Target sequence, a CENP-V/GFA domain-containing protein: MTTETYKGSCHCGAVRFEVRTALTPAGRCNCSLCRRKGALMTPMIDVADVKIVSGEESLTLYQFNTRTAKHYFCKHCGIYPFHQTRKAPNLWRANIGCLDGVDPYALEAGVADGASLSVLEDA

Starting binder sequence, a nanobody (VHH): EVQLLESGGGEVQPGGSLRLSCAASGFTFSTYDMSWYRQAPGKQREWVSVIDNRGTTTYAESVKGRFTISRDNAKNTLYLQMSSLRAEDTAVYYCVRLFQIPPGSSESGNPYWGQGTLVTVKP

Backbone model:
Amino acid sequence: MTTETYKGSCHCGAVRFEVRTALTPAGRCNCSLCRRKGALMTPMIDVADVKIVSGEESLTLYQFNTRTAKHYFCKHCGIYPFHQTRKAPNLWRANIGCLDGVDPYALEAGVADGASLSVLEDA
Amino acid sequence: EVQLLESGGGEVQPGGSLRLSCAASGFTFSTYDMSWYRQAPGKQREWVSVIDNRGTTTYAESVKGRFTISRDNAKNTLYLQMSSLRAEDTAVYYCVRLFQIPPGSSESGNPYWGQGTLVTVKP
């Protein structure tokens, strides 16, 4: 697994970030939120390897169920660039579709089992 | 201005104990997840432990059972109690405020790193 630094952004460009990460194994979670967003995510990244370069003010936070994971979206274009995982506050994943120079459709995707969290609850 | 001031580092014999402290100021300490990282000479920074804003703790496998993270929100202080220290624990230890989007704030939500405190476990 090769770790490299990628620049990334949401669609409208308001949120710009950098991640140092491998791209494989890439995955999707099958929980009720992740089913709907459809994003292909990196392996877990330590937060030390994530930098929001600009546009923090354009991020909105969504949480559900246990409210442990922190899901971030661009409030302007709705794109989901990254989240803080349920497993630990320092462990993140980034949306591979947001990374410059990467074709997420060229990657094989795994499935993380989050289906026990499929009951959507309002915060 | 945000400050994280680590203290309590020093030299110790193998099997010894140290308690690290991190005095925080310039932000609402109780609302942030806090973490310890370390960096040994010539190595990448590595995560040690995290305590979320509710007090739930998680540890790297290499330190489980030997290190205890805690926080005192009334004193704005993060702690790391280290015991059964080994030569491989020699590193600069950093107090880290983990990422958060602060409501109604203009300050950056990116992780904020302290200056570090050196722990040397004699060979």

The site spans target strands carrying the hydrophobic residues Ile52, Leu59, Tyr72 and Trp92, loops around Val47 and Pro89, and the charged residues Asp46, Glu56 and Lys70. The nanobody's CDR3 loop lies against the strands and reaches Glu56, which sits in a helix. Its framework and CDR2 meet the target's loops, while Asp33 in CDR1 forms a salt bridge with target Lys70.

Residues are numbered sequentially along each chain, not by an antibody scheme. All structures and binding effects described here are predicted rather than measured.

## Round 1: positions 99, 102 and 106

Three CDR3 changes come together: phenylalanine 99 to leucine, proline 102 to isoleucine and serine 106 to threonine. The result scores above the start and becomes the best design so far.

Binder Phe99 rests against target Ile52, Tyr72 and Trp92. Leucine gives up Tyr72 but adds target Val47 and Val50. Nearby, binder Ile101 reaches target Ile52, and binder Asn110 loses its side-chain hydrogen bond to target Glu56. Positions 102 and 106 make no lasting contact before or after, but the three effects cannot be separated.

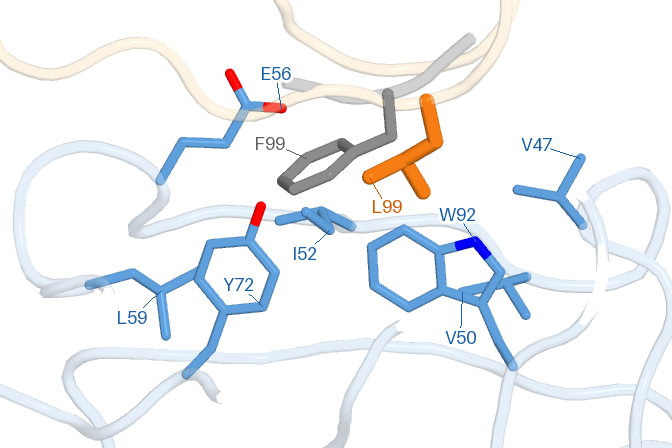
Phenylalanine 99 to leucine, with the old side chain gray, the new one orange, and target residues including Val47, Val50, Ile52 and Trp92 blue. Here and below, any dashes link polar atoms that lie close in one sampled model; some don't hold up in repeat predictions, and the text doesn't count them.

## Round 2: position 111

With proline 111 to asparagine in CDR3, predicted affinity rises sharply, and the change is kept.

Proline only grazes target Val47 and Val50, whereas asparagine hydrogen-bonds to the Val47 backbone. Binder Tyr37, Thr58 and Leu98 also gain packing against target Ala48, Ala88 and Val47, respectively. An amide can donate a hydrogen bond where proline cannot, which may seat this part of the binder more closely.

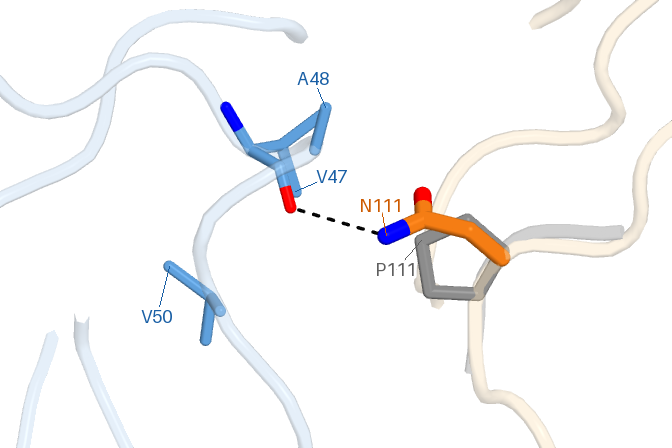
Proline 111 to asparagine beside target Val47, Ala48 and Val50.

## Round 3: position 50

Changing the binder's valine 50 to lysine, in CDR2, is computed to be strongly unfavorable. Valine stays.

Both side chains touch target Pro89. With lysine, however, binder Asp33 loses target Lys70 and Pro89, and binder Thr58 loses target Ala88. New polar links, from binder Arg45 to target Asp49 and from binder Asn111 to the target Val50 backbone, do not compensate. The long, positive side chain probably disturbs its neighbors.

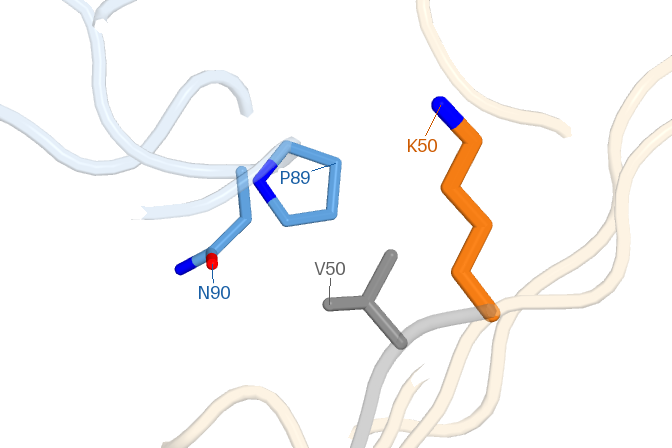
Binder valine 50 to lysine near target Pro89 and Asn90.

## Round 4: position 99

Leucine 99 to methionine ranks about level with the best design so far, so leucine remains.

Methionine keeps target Val47, Val50, Ile52 and Trp92 and adds Lys51, suggesting that another sizable, nonpolar side chain fills this patch equally well. Binder Ile101 gains some packing, while the salt bridge from binder Asp33 disappears without a net penalty.

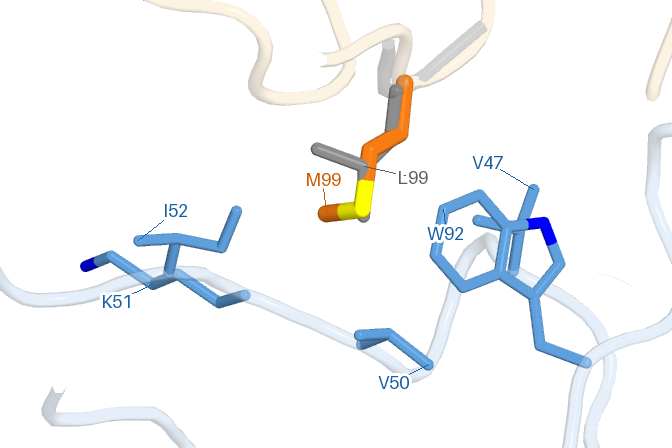
Leucine 99 to methionine among target Val47, Val50, Lys51, Ile52 and Trp92.

## Round 5: position 110

When CDR3 takes asparagine 110 to valine, the modelled interaction gets much weaker. The change is dropped.

Asparagine lies against target Ile52 and hydrogen-bonds to its backbone. Valine does neither and touches target Lys51 instead. Its side chain has no polar group, so the missing hydrogen bond is a likely cause.

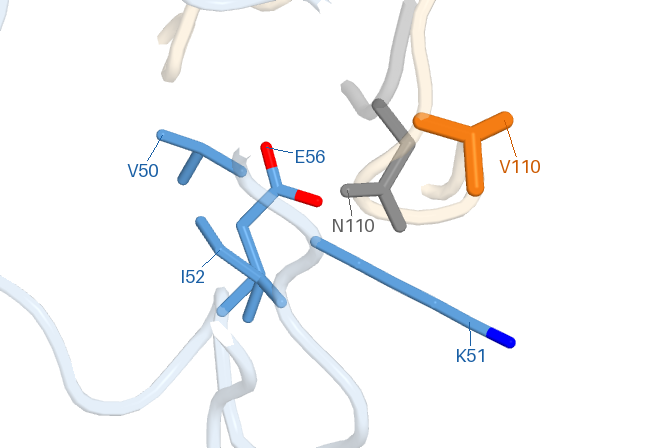
Asparagine 110 to valine beside target Lys51, Ile52 and Glu56.

## Round 6: position 101

Isoleucine 101 to leucine, in CDR3, leaves predicted affinity essentially unchanged and is not carried forward.

Leucine preserves the packing with target Ile52, Leu59 and Tyr72 and adds Glu56, to which binder Asn110 regains a hydrogen bond. This surface appears to accept either branching pattern at the same hydrophobic bulk.

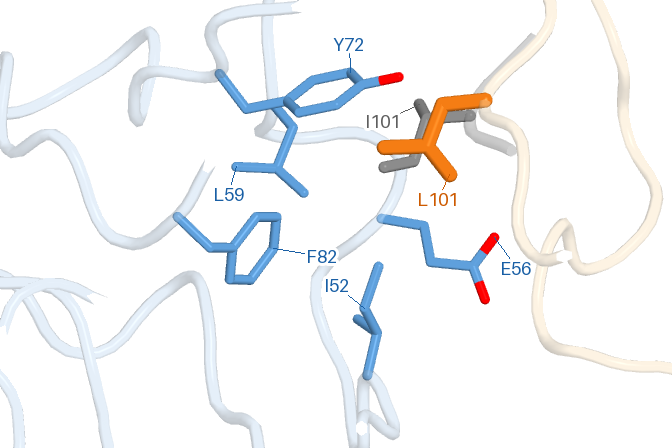
Isoleucine 101 to leucine with target Ile52, Glu56, Leu59 and Tyr72.

## Round 7: position 109

The design carrying glycine 109 to lysine scores below the best design so far. Glycine is retained.

This CDR3 glycine hydrogen-bonds through its backbone to target Glu56. Lysine merely rests against that glutamate, forming no salt bridge despite the opposite charge, and binder Asp33 loses its pairing with target Lys70. Glycine may permit a backbone shape that lysine adopts less easily.

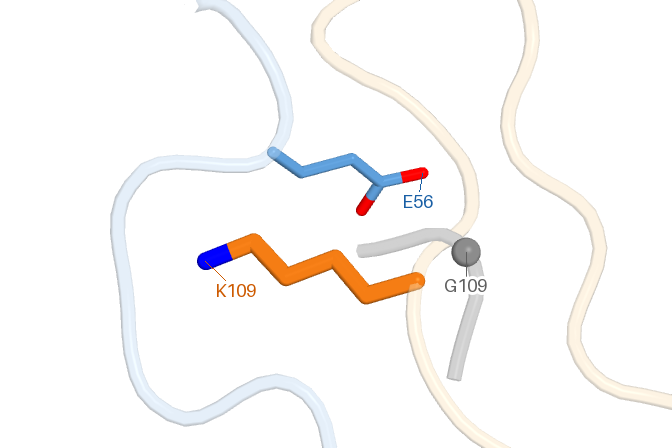
Glycine 109 to lysine next to target Glu56.

## Round 8: position 99

Predicted affinity falls steeply with leucine 99 to threonine, and leucine stays.

Threonine still reaches target Val47 and Trp92 but loses Val50 and Ile52, and binder Thr58 parts from target Ala88. Shorter and more polar than leucine or methionine, threonine probably covers this hydrophobic patch poorly.

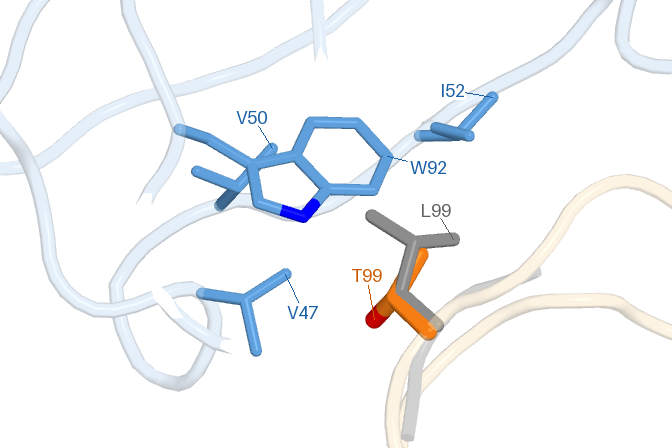
Leucine 99 to threonine among target Val47, Val50, Ile52 and Trp92.

## Round 9: position 100

Glutamine 100 to tyrosine, in CDR3, is computed to be favorable and joins the best design so far.

Glutamine only brushes target Lys70, while tyrosine packs against it, plausibly because a broad ring suits the lysine's hydrocarbon stem. Binder Ile101 gains a backbone hydrogen bond to target Tyr72 and contact with Glu56, and binder Asn110 again bonds to that glutamate. Binder Leu99 loses target Ile52, so the gain may reflect a resettling of the loop.

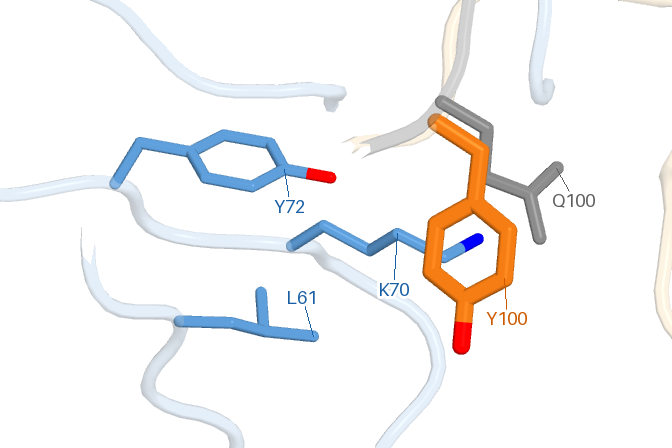
Glutamine 100 to tyrosine near target Leu61, Lys70 and Tyr72.

## Round 10: position 111

Asparagine 111 to proline, which restores the starting residue, ranks far worse and is discarded.

The hydrogen bond to the target Val47 backbone vanishes, leaving only glancing contacts. Binder Tyr37 loses target Ala48, and binder Leu98 loses target Val47. This mirrors round 2, now with Tyr100 present in the binder.

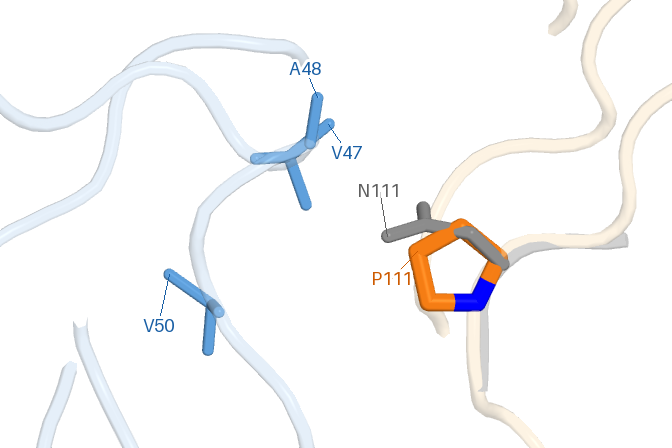
Asparagine 111 to proline beside target Val47, Ala48 and Val50.

## Round 11: position 111

With asparagine 111 to aspartate, the modelled interaction becomes far weaker. Asparagine remains.

Aspartate has nearly the same shape, yet it only skims target Val47, Ala48 and Val50 and makes no backbone hydrogen bond. Binder Ile101 also loses target Glu56. Neither aspartate nor proline has a side-chain donor, which suggests that the target backbone needs one here.

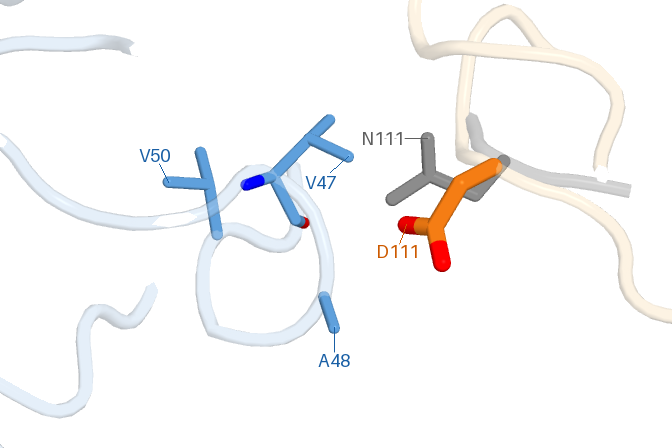
Asparagine 111 to aspartate with target Val47, Ala48 and Val50.

## Round 12: position 110

Asparagine 110 to leucine scores far below the best design so far and is set aside.

Asparagine's hydrogen bonds to target Glu56 and the Ile52 backbone are gone, and leucine finds no stable contact. Binder Ser108 also loses its bond to target Glu56. As with valine, hydrophobic bulk seems unable to replace the polar links.

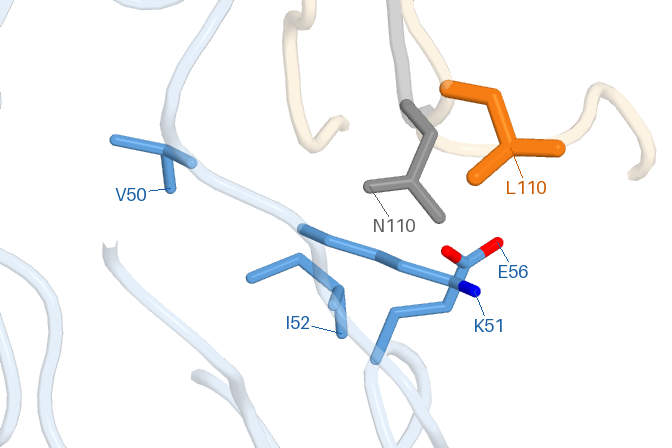
Asparagine 110 to leucine near target Lys51, Ile52 and Glu56.

## Round 13: position 110

After asparagine 110 to aspartate, predicted affinity falls, so asparagine is kept.

Aspartate loses the bonds to target Ile52 and Glu56 and places a negative charge near that glutamate. Binder Pro103 gains contact with target Thr60, but the missing donor and the repulsion probably outweigh it. The contacts do not explain why the penalty is milder than for valine or leucine.

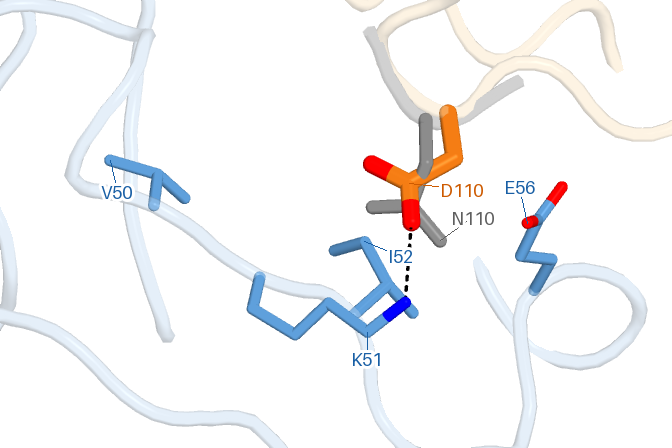
Asparagine 110 to aspartate beside target Lys51, Ile52 and Glu56.

## Round 14: position 101

Isoleucine 101 to glycine is computed to be highly unfavorable, and isoleucine stays.

Glycine keeps the backbone hydrogen bond to target Tyr72 but loses all packing with Ile52, Glu56, Leu59 and Tyr72. Binder Asn110 also loses its bond to target Glu56. Since leucine is tolerated here, nonpolar volume is probably what matters.

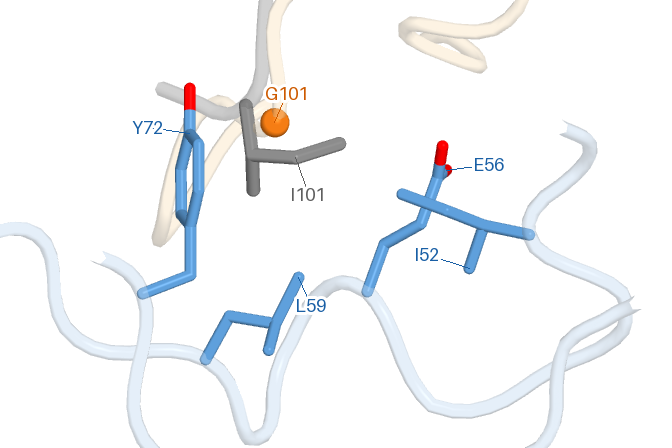
Isoleucine 101 to glycine with target Ile52, Glu56, Leu59 and Tyr72.

## Round 15: positions 33, 99 and 110

Aspartate 33 to serine, leucine 99 to valine and asparagine 110 to aspartate together rank far worse. None is carried forward.

The original residues supply a salt bridge to target Lys70, packing around target Trp92 and hydrogen bonds to target Ile52 and Glu56. The variant cannot be placed reliably on the target, so its contacts are unknown. Binder Asp110 is unfavorable alone, but the shares of the other changes remain unresolved.

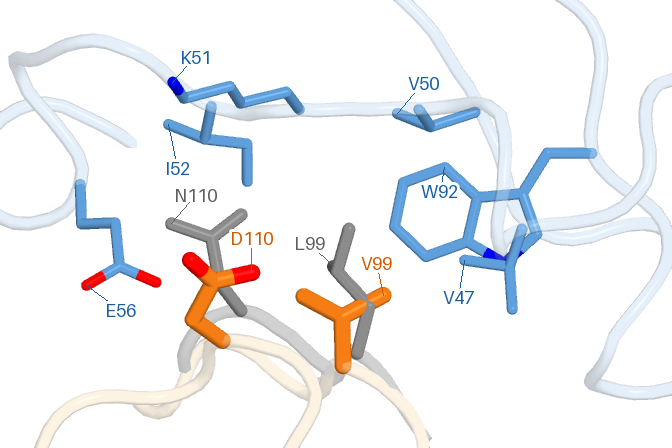
Leucine 99 to valine and asparagine 110 to aspartate, with target Val47, Ile52, Glu56 and Trp92.

## Round 16: position 54

Arginine 54 to lysine, in CDR2, scores about the same as the best design so far. Arginine remains.

Arginine hydrogen-bonds to the backbone of target Arg67, whereas lysine just grazes target Thr66. That bond apparently contributes little, at least while the positive charge is preserved.

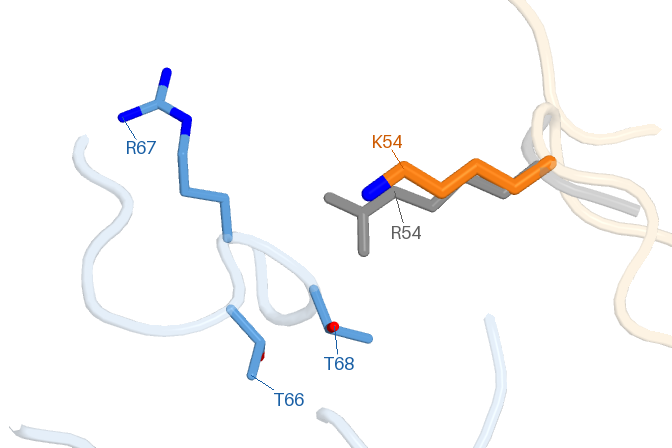
Arginine 54 to lysine near target Thr66, Arg67 and Thr68.

## What the predictions favor

The best design overall comes from round 9. It carries Leu99, Tyr100, Ile102, Thr106 and Asn111, ranks far better than the start and has a confidently predicted interface.

Final binder sequence: EVQLLESGGGEVQPGGSLRLSCAASGFTFSTYDMSWYRQAPGKQREWVSVIDNRGTTTYAESVKGRFTISRDNAKNTLYLQMSSLRAEDTAVYYCVRLLYIIPGSTESGNNYWGQGTLVTVKP

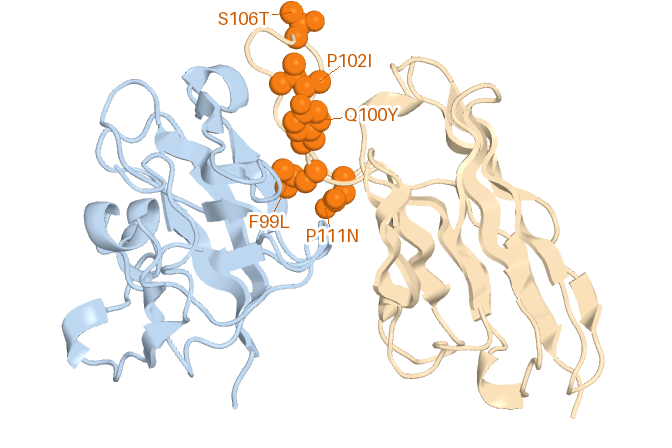
The whole final complex, with the target pale blue, the binder pale orange and side chains that differ from the start as orange spheres.

The predictions favor a CDR3 that combines hydrophobic packing with hydrogen bonds to the target backbone. Binder position 99 suits leucine or methionine against target Val47, Val50 and Trp92, and position 101 suits isoleucine or leucine against target Ile52, Leu59 and Tyr72. At position 100, tyrosine is preferred to glutamine beside target Lys70. Asparagine beats every alternative tried at 110 and 111, probably by donating hydrogen bonds to the backbones of target Ile52 and Val47.

For predicted affinity, the things to avoid are a small polar residue at binder position 99, a missing side chain at 101, nonpolar residues or aspartate at 110, and proline or aspartate at 111. Lysine is also disfavored at binder positions 50 and 109, where the models prefer a compact valine against target Pro89 and a glycine whose backbone reaches target Glu56.